# Nanobody design against a Thermogladius DUF721 protein

The target is a DUF721 domain-containing protein from Thermogladius, and the sequence used may be one domain of it. The site spans several strands and nearby loops, mixing aromatic and charged side chains.

Target sequence: MAYIPRGVHPRVFNNMIRDLRGRGLWAERHSYSMRVMYEGRFVASLHFYPGYNIVEVRLYAESPQLNEKLKSLINGVIAQYLPEYRVDVKVIR

Starting nanobody: QVKLQESGGGLVQPGESLTLSCAVSVRLSSNSFMGWYRQAPGKQREMVASITYSGIAYYLDSVKGRFTVSRDNTKNTVKLQMNSLKPEDTAIYYCNAQDFGKYSADRYWGQGTQVTVSS

Modelled complex:
Amino acid sequence: MAYIPRGVHPRVFNNMIRDLRGRGLWAERHSYSMRVMYEGRFVASLHFYPGYNIVEVRLYAESPQLNEKLKSLINGVIAQYLPEYRVDVKVIR
Amino acid sequence: QVKLQESGGGLVQPGESLTLSCAVSVRLSSNSFMGWYRQAPGKQREMVASITYSGIAYYLDSVKGRFTVSRDNTKNTVKLQMNSLKPEDTAIYYCNAQDFGKYSADRYWGQGTQVTVSS
Repeated sequence: MAYIPRGVHPRVFNNMIRDLRGRGLWAERHSYSMRVMYEGRFVASLHFYPGYNIVEVRLYAESPQLNEKLKSLINGVIAQYLPEYRVDVKVIR
Repeated sequence: QVKLQESGGGLVQPGESLTLSCAVSVRLSSNSFMGWYRQAPGKQREMVASITYSGIAYYLDSVKGRFTVSRDNTKNTVKLQMNSLKPEDTAIYYCNAQDFGKYSADRYWGQGTQVTVSS
């Protein structure tokens, strides 16, 4: 293996999930991604790229107002637990 | 066996353009990077351009505005349009893919294609 990415410690992911759930955003992780549910609807996914130190946030909500709220909340959580990561946000239509 | 097949390298004069292309033999997850690295003699391999599944691209500072990376998820291909080539761009260019859809974060490399920009 010519390149080994720096991983995110599982405890960090678990803390992020707990924080998101406390804010009403039900998060579930698989490998280096998270699915985020709000009021029973899939509204966002987070895609972590360790070693590159990037998180891509994809927003799926129908309401632009909800997407702005999600962006703000998710950015805040990422900044708290992974302050070294660049966050890039994309709205998915 | 994952295979990355590169094409498009060659010898050009300064200011000319080349397009590199690379096909990956397996479908990558939606949590994947594809891109291009380069290595000049005596130097470390460096990331030139990378692009996410959803199309967000990242570039080495010295190539911004001259190079454009794109990917076609249906064909599992990544391309690098290289414009305004300079002698400093002379290197072996390697196609790269890394799939974060599994904990192993599997990383794949091509064999490399030579790009030479004669002064």

Numbering is sequential along each chain, not by an antibody scheme, and every substitution is in the binder. Each effect below reflects how a model rates a predicted interface, so structures and outcomes are computed, not measured. Candidates are built on and compared with the working design, the best so far.

## The CDR loops across the site

S54H, in CDR2, ranks about level with the starting design. Ser54 hydrogen-bonds to target Glu56 and, through its backbone, to Lys90. Histidine keeps no steady contact, but the binder adopts a different pose, so the tie says little about its fit in the original one. It is not kept.

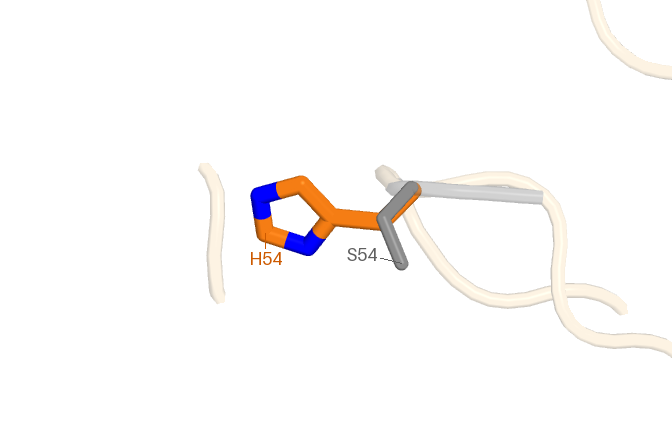
S54H with the old binder laid onto the new pose and no target residue near enough to draw; close-ups show old side chains in gray, new in orange and target residues in blue. Throughout, dashed lines are the polar contacts of just the one model drawn; the text counts only contacts that most of the models share.

N31D/R107T ranks far worse. In CDR1, Asn31 hydrogen-bonds to target His47 and the Tyr32 backbone and rests against His47 and Tyr49; in CDR3, Arg107 bonds to target Tyr52. The candidate has no reliable pose. Aspartate lacks the amide's hydrogen-bond donor, which may matter, but the two effects cannot be separated.

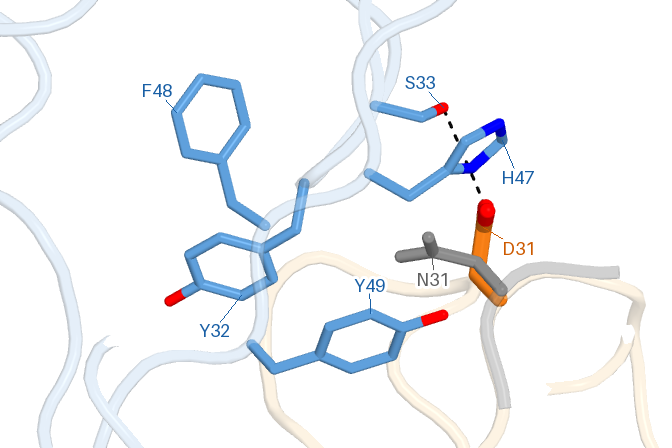
N31D beside target Tyr32, His47 and Tyr49.

With F33Y, in CDR1, the design ranks far worse. Phe33 lies against target Tyr49 and Tyr52, and adding a hydroxyl leaves the model unable to place the binder confidently. The spot may have no room for a longer, more polar ring.

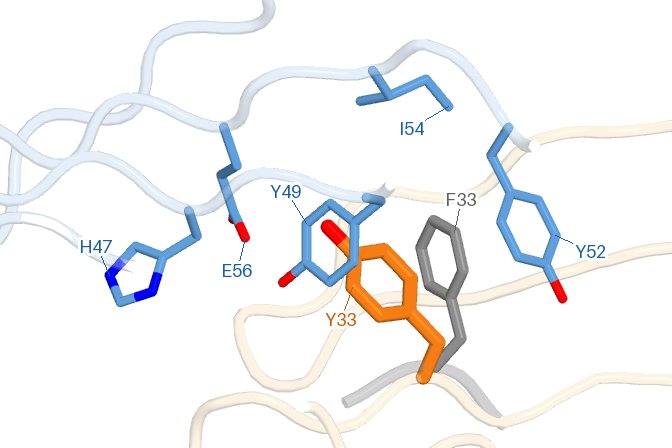
F33Y laid onto the earlier pose, near target Tyr49, Tyr52 and Ile54.

A105S, in CDR3, ranks far worse. Ala105 only grazes target Tyr32, yet serine yields no dependable pose. So slight a contact does not explain the drop.

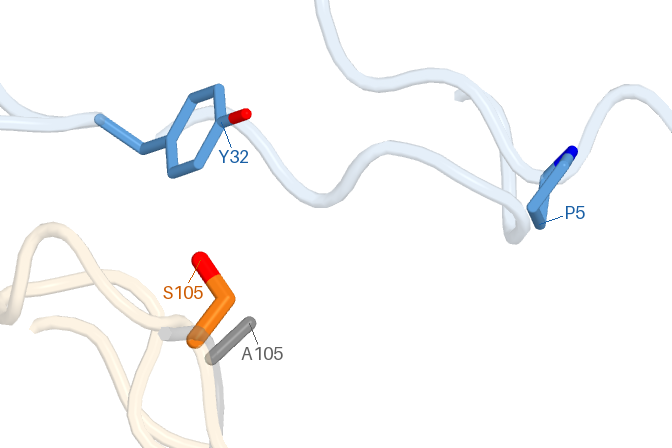
A105S near target Pro5 and Tyr32.

The CDR2 pair S54N/Y58V ranks far worse, with no trustworthy placement. Besides altering Ser54, it removes the Tyr58 ring, which covers target Ile54, Arg86 and Asp88 and hydrogen-bonds to Asp88. Valine has neither that reach nor a hydroxyl, though either substitution could be responsible.

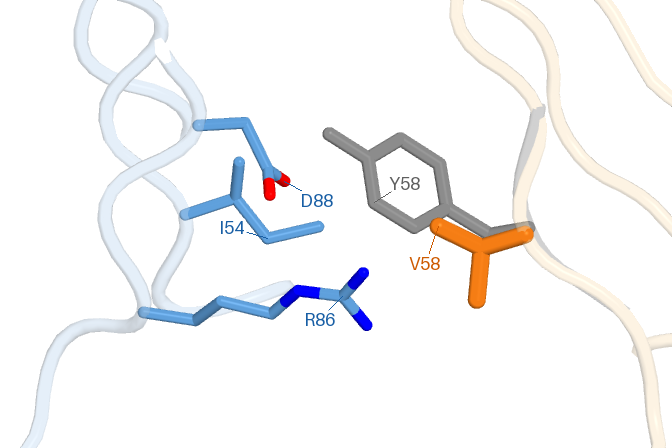
Y58V laid onto the earlier pose, with target Ile54, Arg86 and Asp88.

## Around target Tyr49, Tyr52 and Ile54

F33M/S54E leaves the ranking essentially unchanged and is set aside. Neither new side chain holds a steady contact, and the pose shifts. Binder Asn31 loses its bond to the target's Tyr32 backbone and its packing on Tyr49, while binder Tyr58 stops packing against target Asp88. The contacts do not show what compensates.

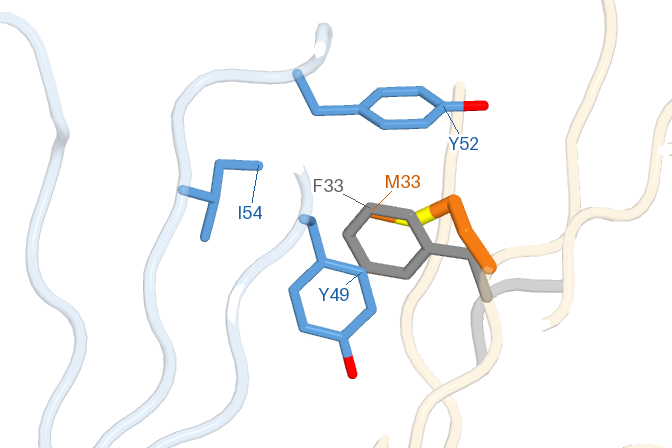
F33M near target Tyr49, Tyr52 and Ile54.

N31I ranks far worse. Isoleucine is branched and nonpolar, and cannot make the side-chain hydrogen bonds that asparagine offers near target Tyr32 and His47. That may be why no convincing pose emerges.

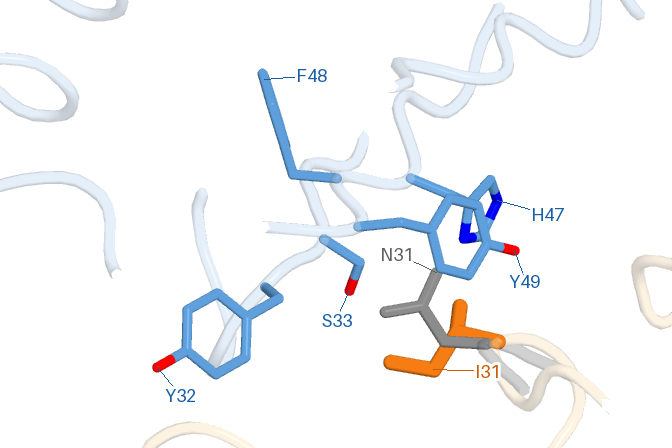
N31I laid onto the earlier pose, with target Tyr32, His47 and Tyr49.

For F33S/Q98Y the ranking is far worse, and the binder's position is uncertain. Serine gives up the ring that meets target Tyr49 and Tyr52, while tyrosine adds bulk in CDR3 where Gln98 just brushes target Tyr52. Lost packing and crowding are both possible causes.

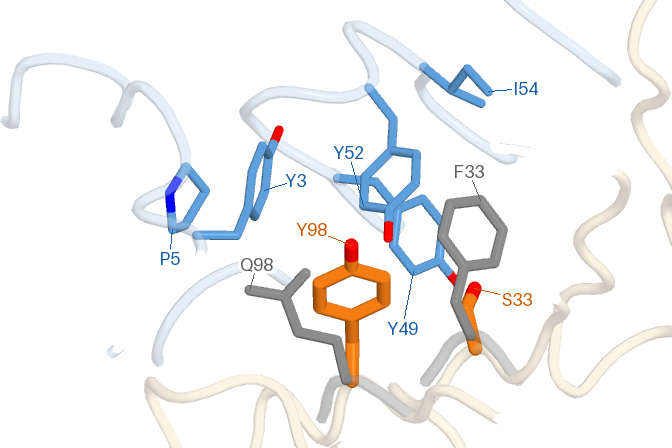
F33S/Q98Y laid onto the earlier pose, near target Tyr3, Tyr49 and Tyr52.

Y58H ranks far worse and gives no credible pose. Histidine is aromatic but shorter than tyrosine, so it probably cannot both cover target Ile54 and Arg86 and reach Asp88.

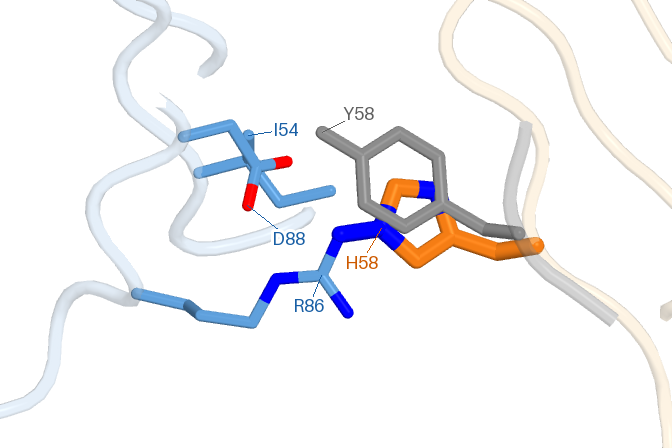
Y58H facing target Ile54, Arg86 and Asp88.

F33L ranks far better and becomes the working design. Leucine packs against target Tyr49 and Tyr52 just as phenylalanine does, and binder Gln98 gains a hydrogen bond to Tyr52. A compact hydrophobic side chain may fit these rings more comfortably and let its neighbors settle.

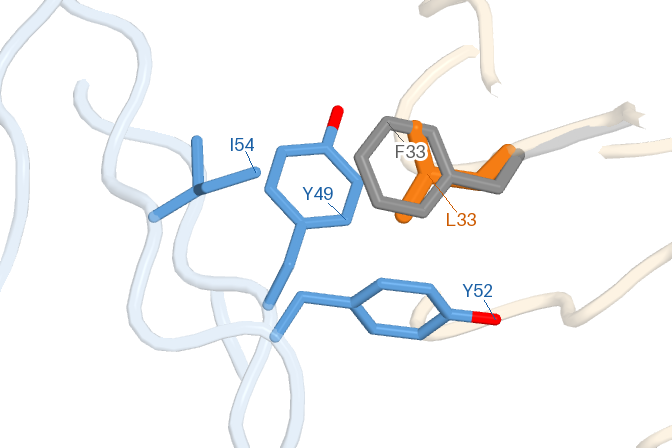
F33L against target Tyr49 and Tyr52.

## Polar contacts at the center

R107E makes no real difference to the ranking and is not adopted. Glutamate scarcely reaches target Tyr52, which loses its hydrogen bonds from both binder Arg107 and Gln98. Neither seems essential, so the Gln98 bond is unlikely to explain the F33L gain alone.

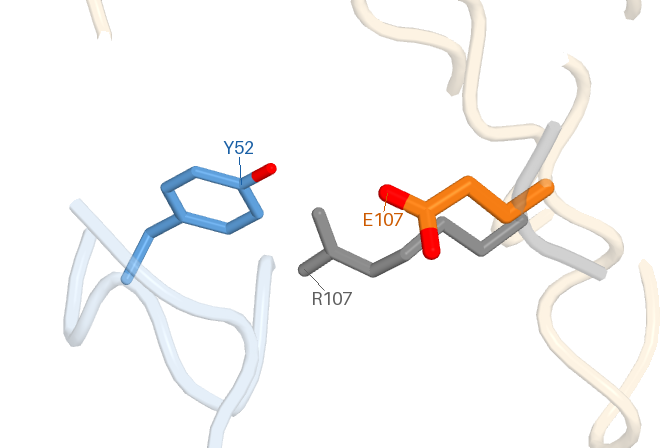
R107E beside target Tyr52.

N31E ranks far worse. In the working design, Asn31 bonds to target His47, Tyr49 and the Tyr32 backbone. Glutamate is longer, charged and unable to donate a side-chain hydrogen bond, a likely mismatch, and no reliable pose is found.

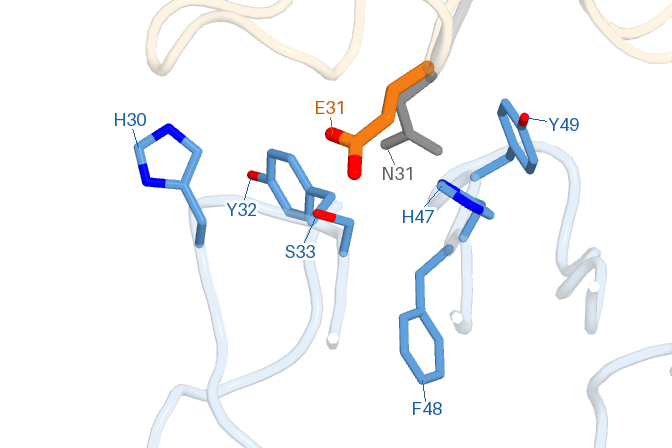
N31E laid onto the earlier pose, among target Tyr32, His47 and Tyr49.

With N31G, the candidate ranks far worse and cannot be placed with confidence. Glycine removes the side chain that meets target His47 and Tyr49. Since it adds no bulk, the position seems to need asparagine's interactions, beyond simply avoiding a clash.

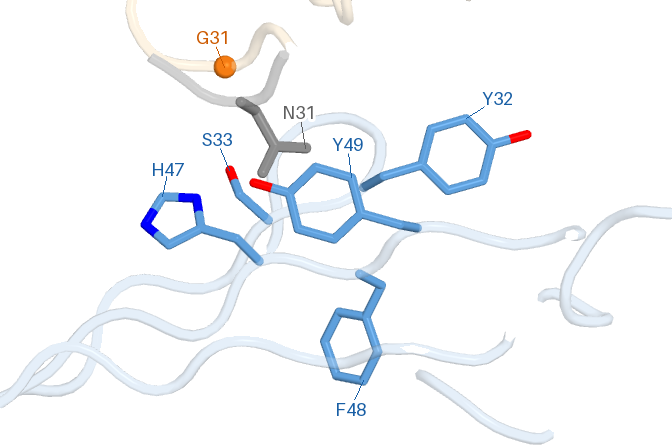
N31G laid onto the earlier pose, with target Tyr32, His47 and Tyr49.

T52V, in CDR2, ranks worse. Thr52 packs against target Tyr49 and Glu56 and hydrogen-bonds to Glu56; valine retains only the Tyr49 contact. The two are nearly the same shape, which points to the hydroxyl as the useful partner for the carboxylate.

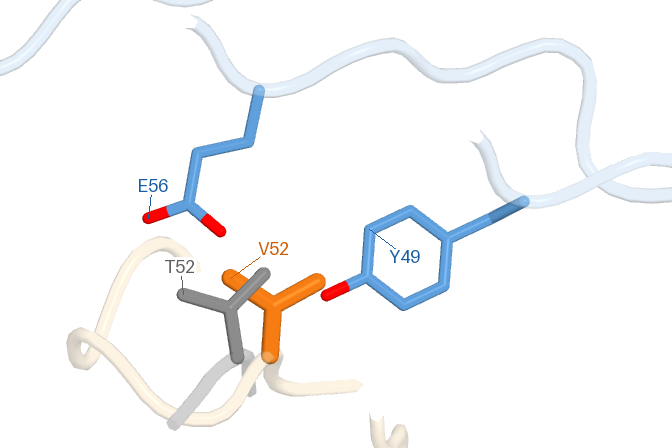
T52V beside target Tyr49 and Glu56.

## The CDR3 loop and the strand face

Y53K/Y103I ranks on a par with the working design, which stays. In CDR2, Tyr53 only skims target Arg58, and lysine makes no lasting contact. In CDR3, Ile103 keeps the backbone bonds to target Ser31 and Tyr32 and the packing on Tyr32, but loses tyrosine's contacts with Arg29 and its packing on Ser31. Binder Gln98 also loses its bond to target Tyr52. The ring at 103 appears dispensable in this pairing.

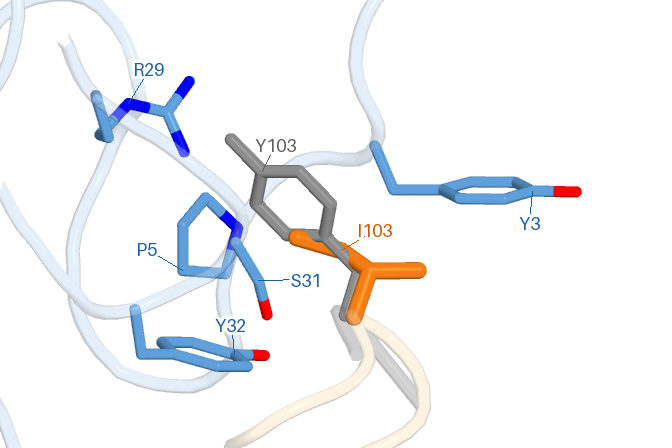
Y103I near target Arg29, Ser31 and Tyr32.

S104N/A105L, in CDR3, ranks better and is carried forward. Where Ala105 hardly meets target Tyr32, leucine nestles against Pro5, Arg6, Tyr32 and Pro50, and its backbone bonds to Tyr3. Asn104 brushes target Tyr32, where serine had no steady contact, and binder Tyr103 loses its bonds to target Arg29 and the backbone bond with Tyr32. Filling a largely nonpolar patch plausibly explains the gain, though neither substitution is tested alone.

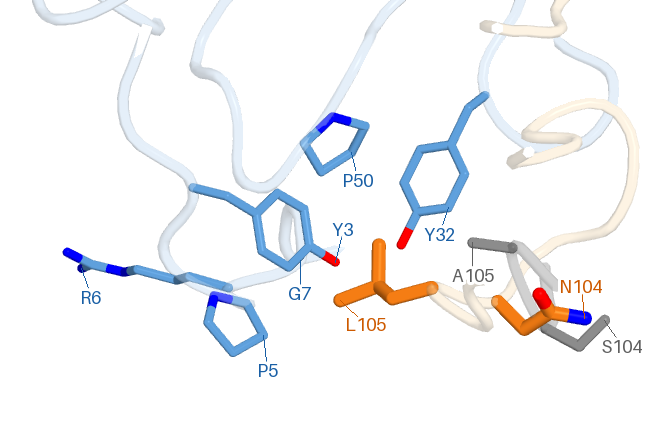
S104N/A105L with target Tyr3, Pro5, Arg6, Tyr32 and Pro50.

S54T ranks worse. Threonine keeps serine's bonds to target Glu56 and Lys90 and its packing on Arg58, and adds packing on Lys90. Elsewhere, binder Asn31 gains packing on target Tyr49, but Gln98 loses its bond to target Tyr52 and Leu105 leaves target Pro5. The extra methyl may nudge the binder, although the local contacts do not explain the decline.

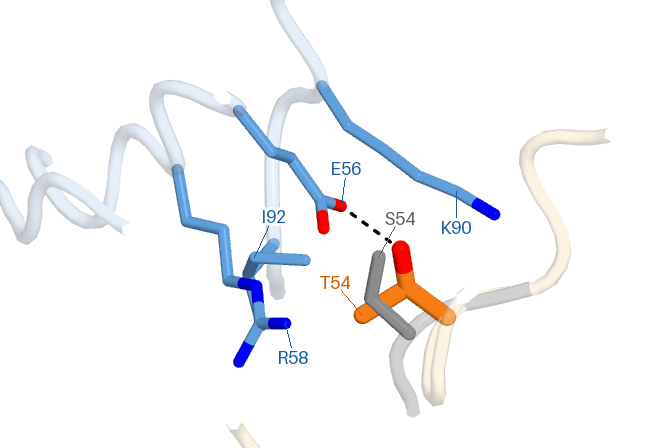
S54T among target Glu56, Arg58 and Lys90.

Y103D/L105A ranks worse. Asp103 hydrogen-bonds to target Ser31 and, through its backbone, to Tyr32, but lacks tyrosine's packing on both. Ala105 gives up leucine's contacts, leaving a light touch on target Tyr32. This fits a role for nonpolar packing here, without showing which loss counts more.

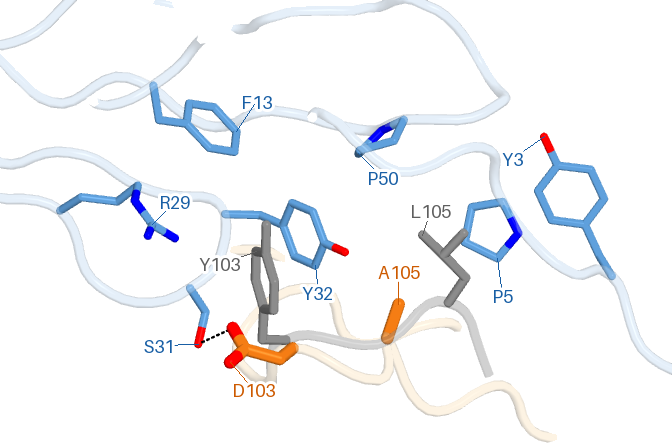
Y103D/L105A near target Pro5, Ser31, Tyr32 and Pro50.

N31L ranks far worse, with no dependable pose. Leucine is close to asparagine in size, but its side chain cannot hydrogen-bond to target His47 or the Tyr32 backbone. Shape alone appears insufficient.

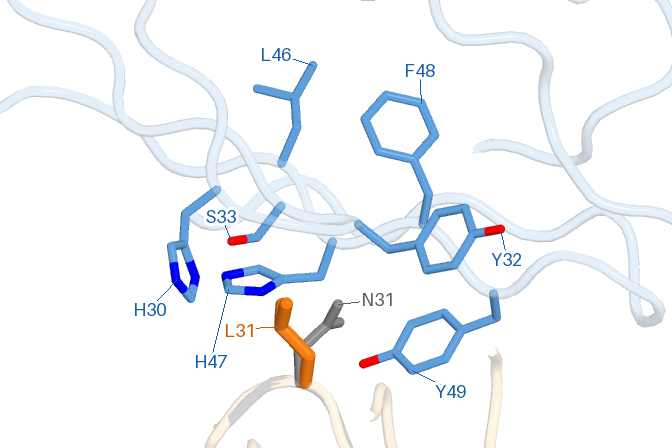
N31L laid onto the earlier pose, with target Tyr32, His47 and Tyr49.

## What the target favors

The best design carries F33L/S104N/A105L and ranks far better than the start. Its predicted interface is moderately confident, and whether it really binds is unknown.

Final sequence: QVKLQESGGGLVQPGESLTLSCAVSVRLSSNSLMGWYRQAPGKQREMVASITYSGIAYYLDSVKGRFTVSRDNTKNTVKLQMNSLKPEDTAIYYCNAQDFGKYNLDRYWGQGTQVTVSS

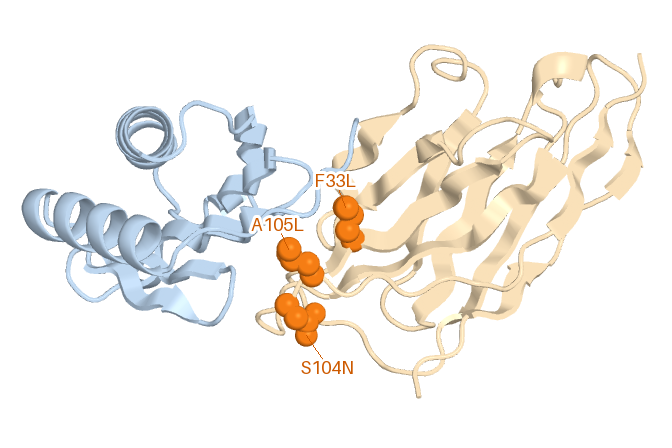
The final complex, with the target pale blue, the binder pale orange and side chains that differ from the start as orange spheres.

The predictions favor a small, neutral amide at binder position 31, facing target His47 and the Tyr32 backbone. They favor leucine at 33 against target Tyr49 and Tyr52, and probably at 105, where it arrives with Asn104 and meets target Pro5, Arg6, Tyr32 and Pro50. Binder Phe100 also lies across target Tyr32, Tyr49, Pro50 and Tyr52, though it is never varied.

In CDR2, the modelled pose favors small hydroxyl side chains, Thr52 and Ser54, toward target Glu56, and tyrosine at 58 to span target Ile54, Arg86 and Asp88. Binder positions 53, 103 and 107 look more tolerant, on limited evidence.

The predictions argue against acidic, hydrophobic or absent side chains at binder position 31, tyrosine at 33, valine at 52, threonine at 54, shorter residues at 58 and serine at 105.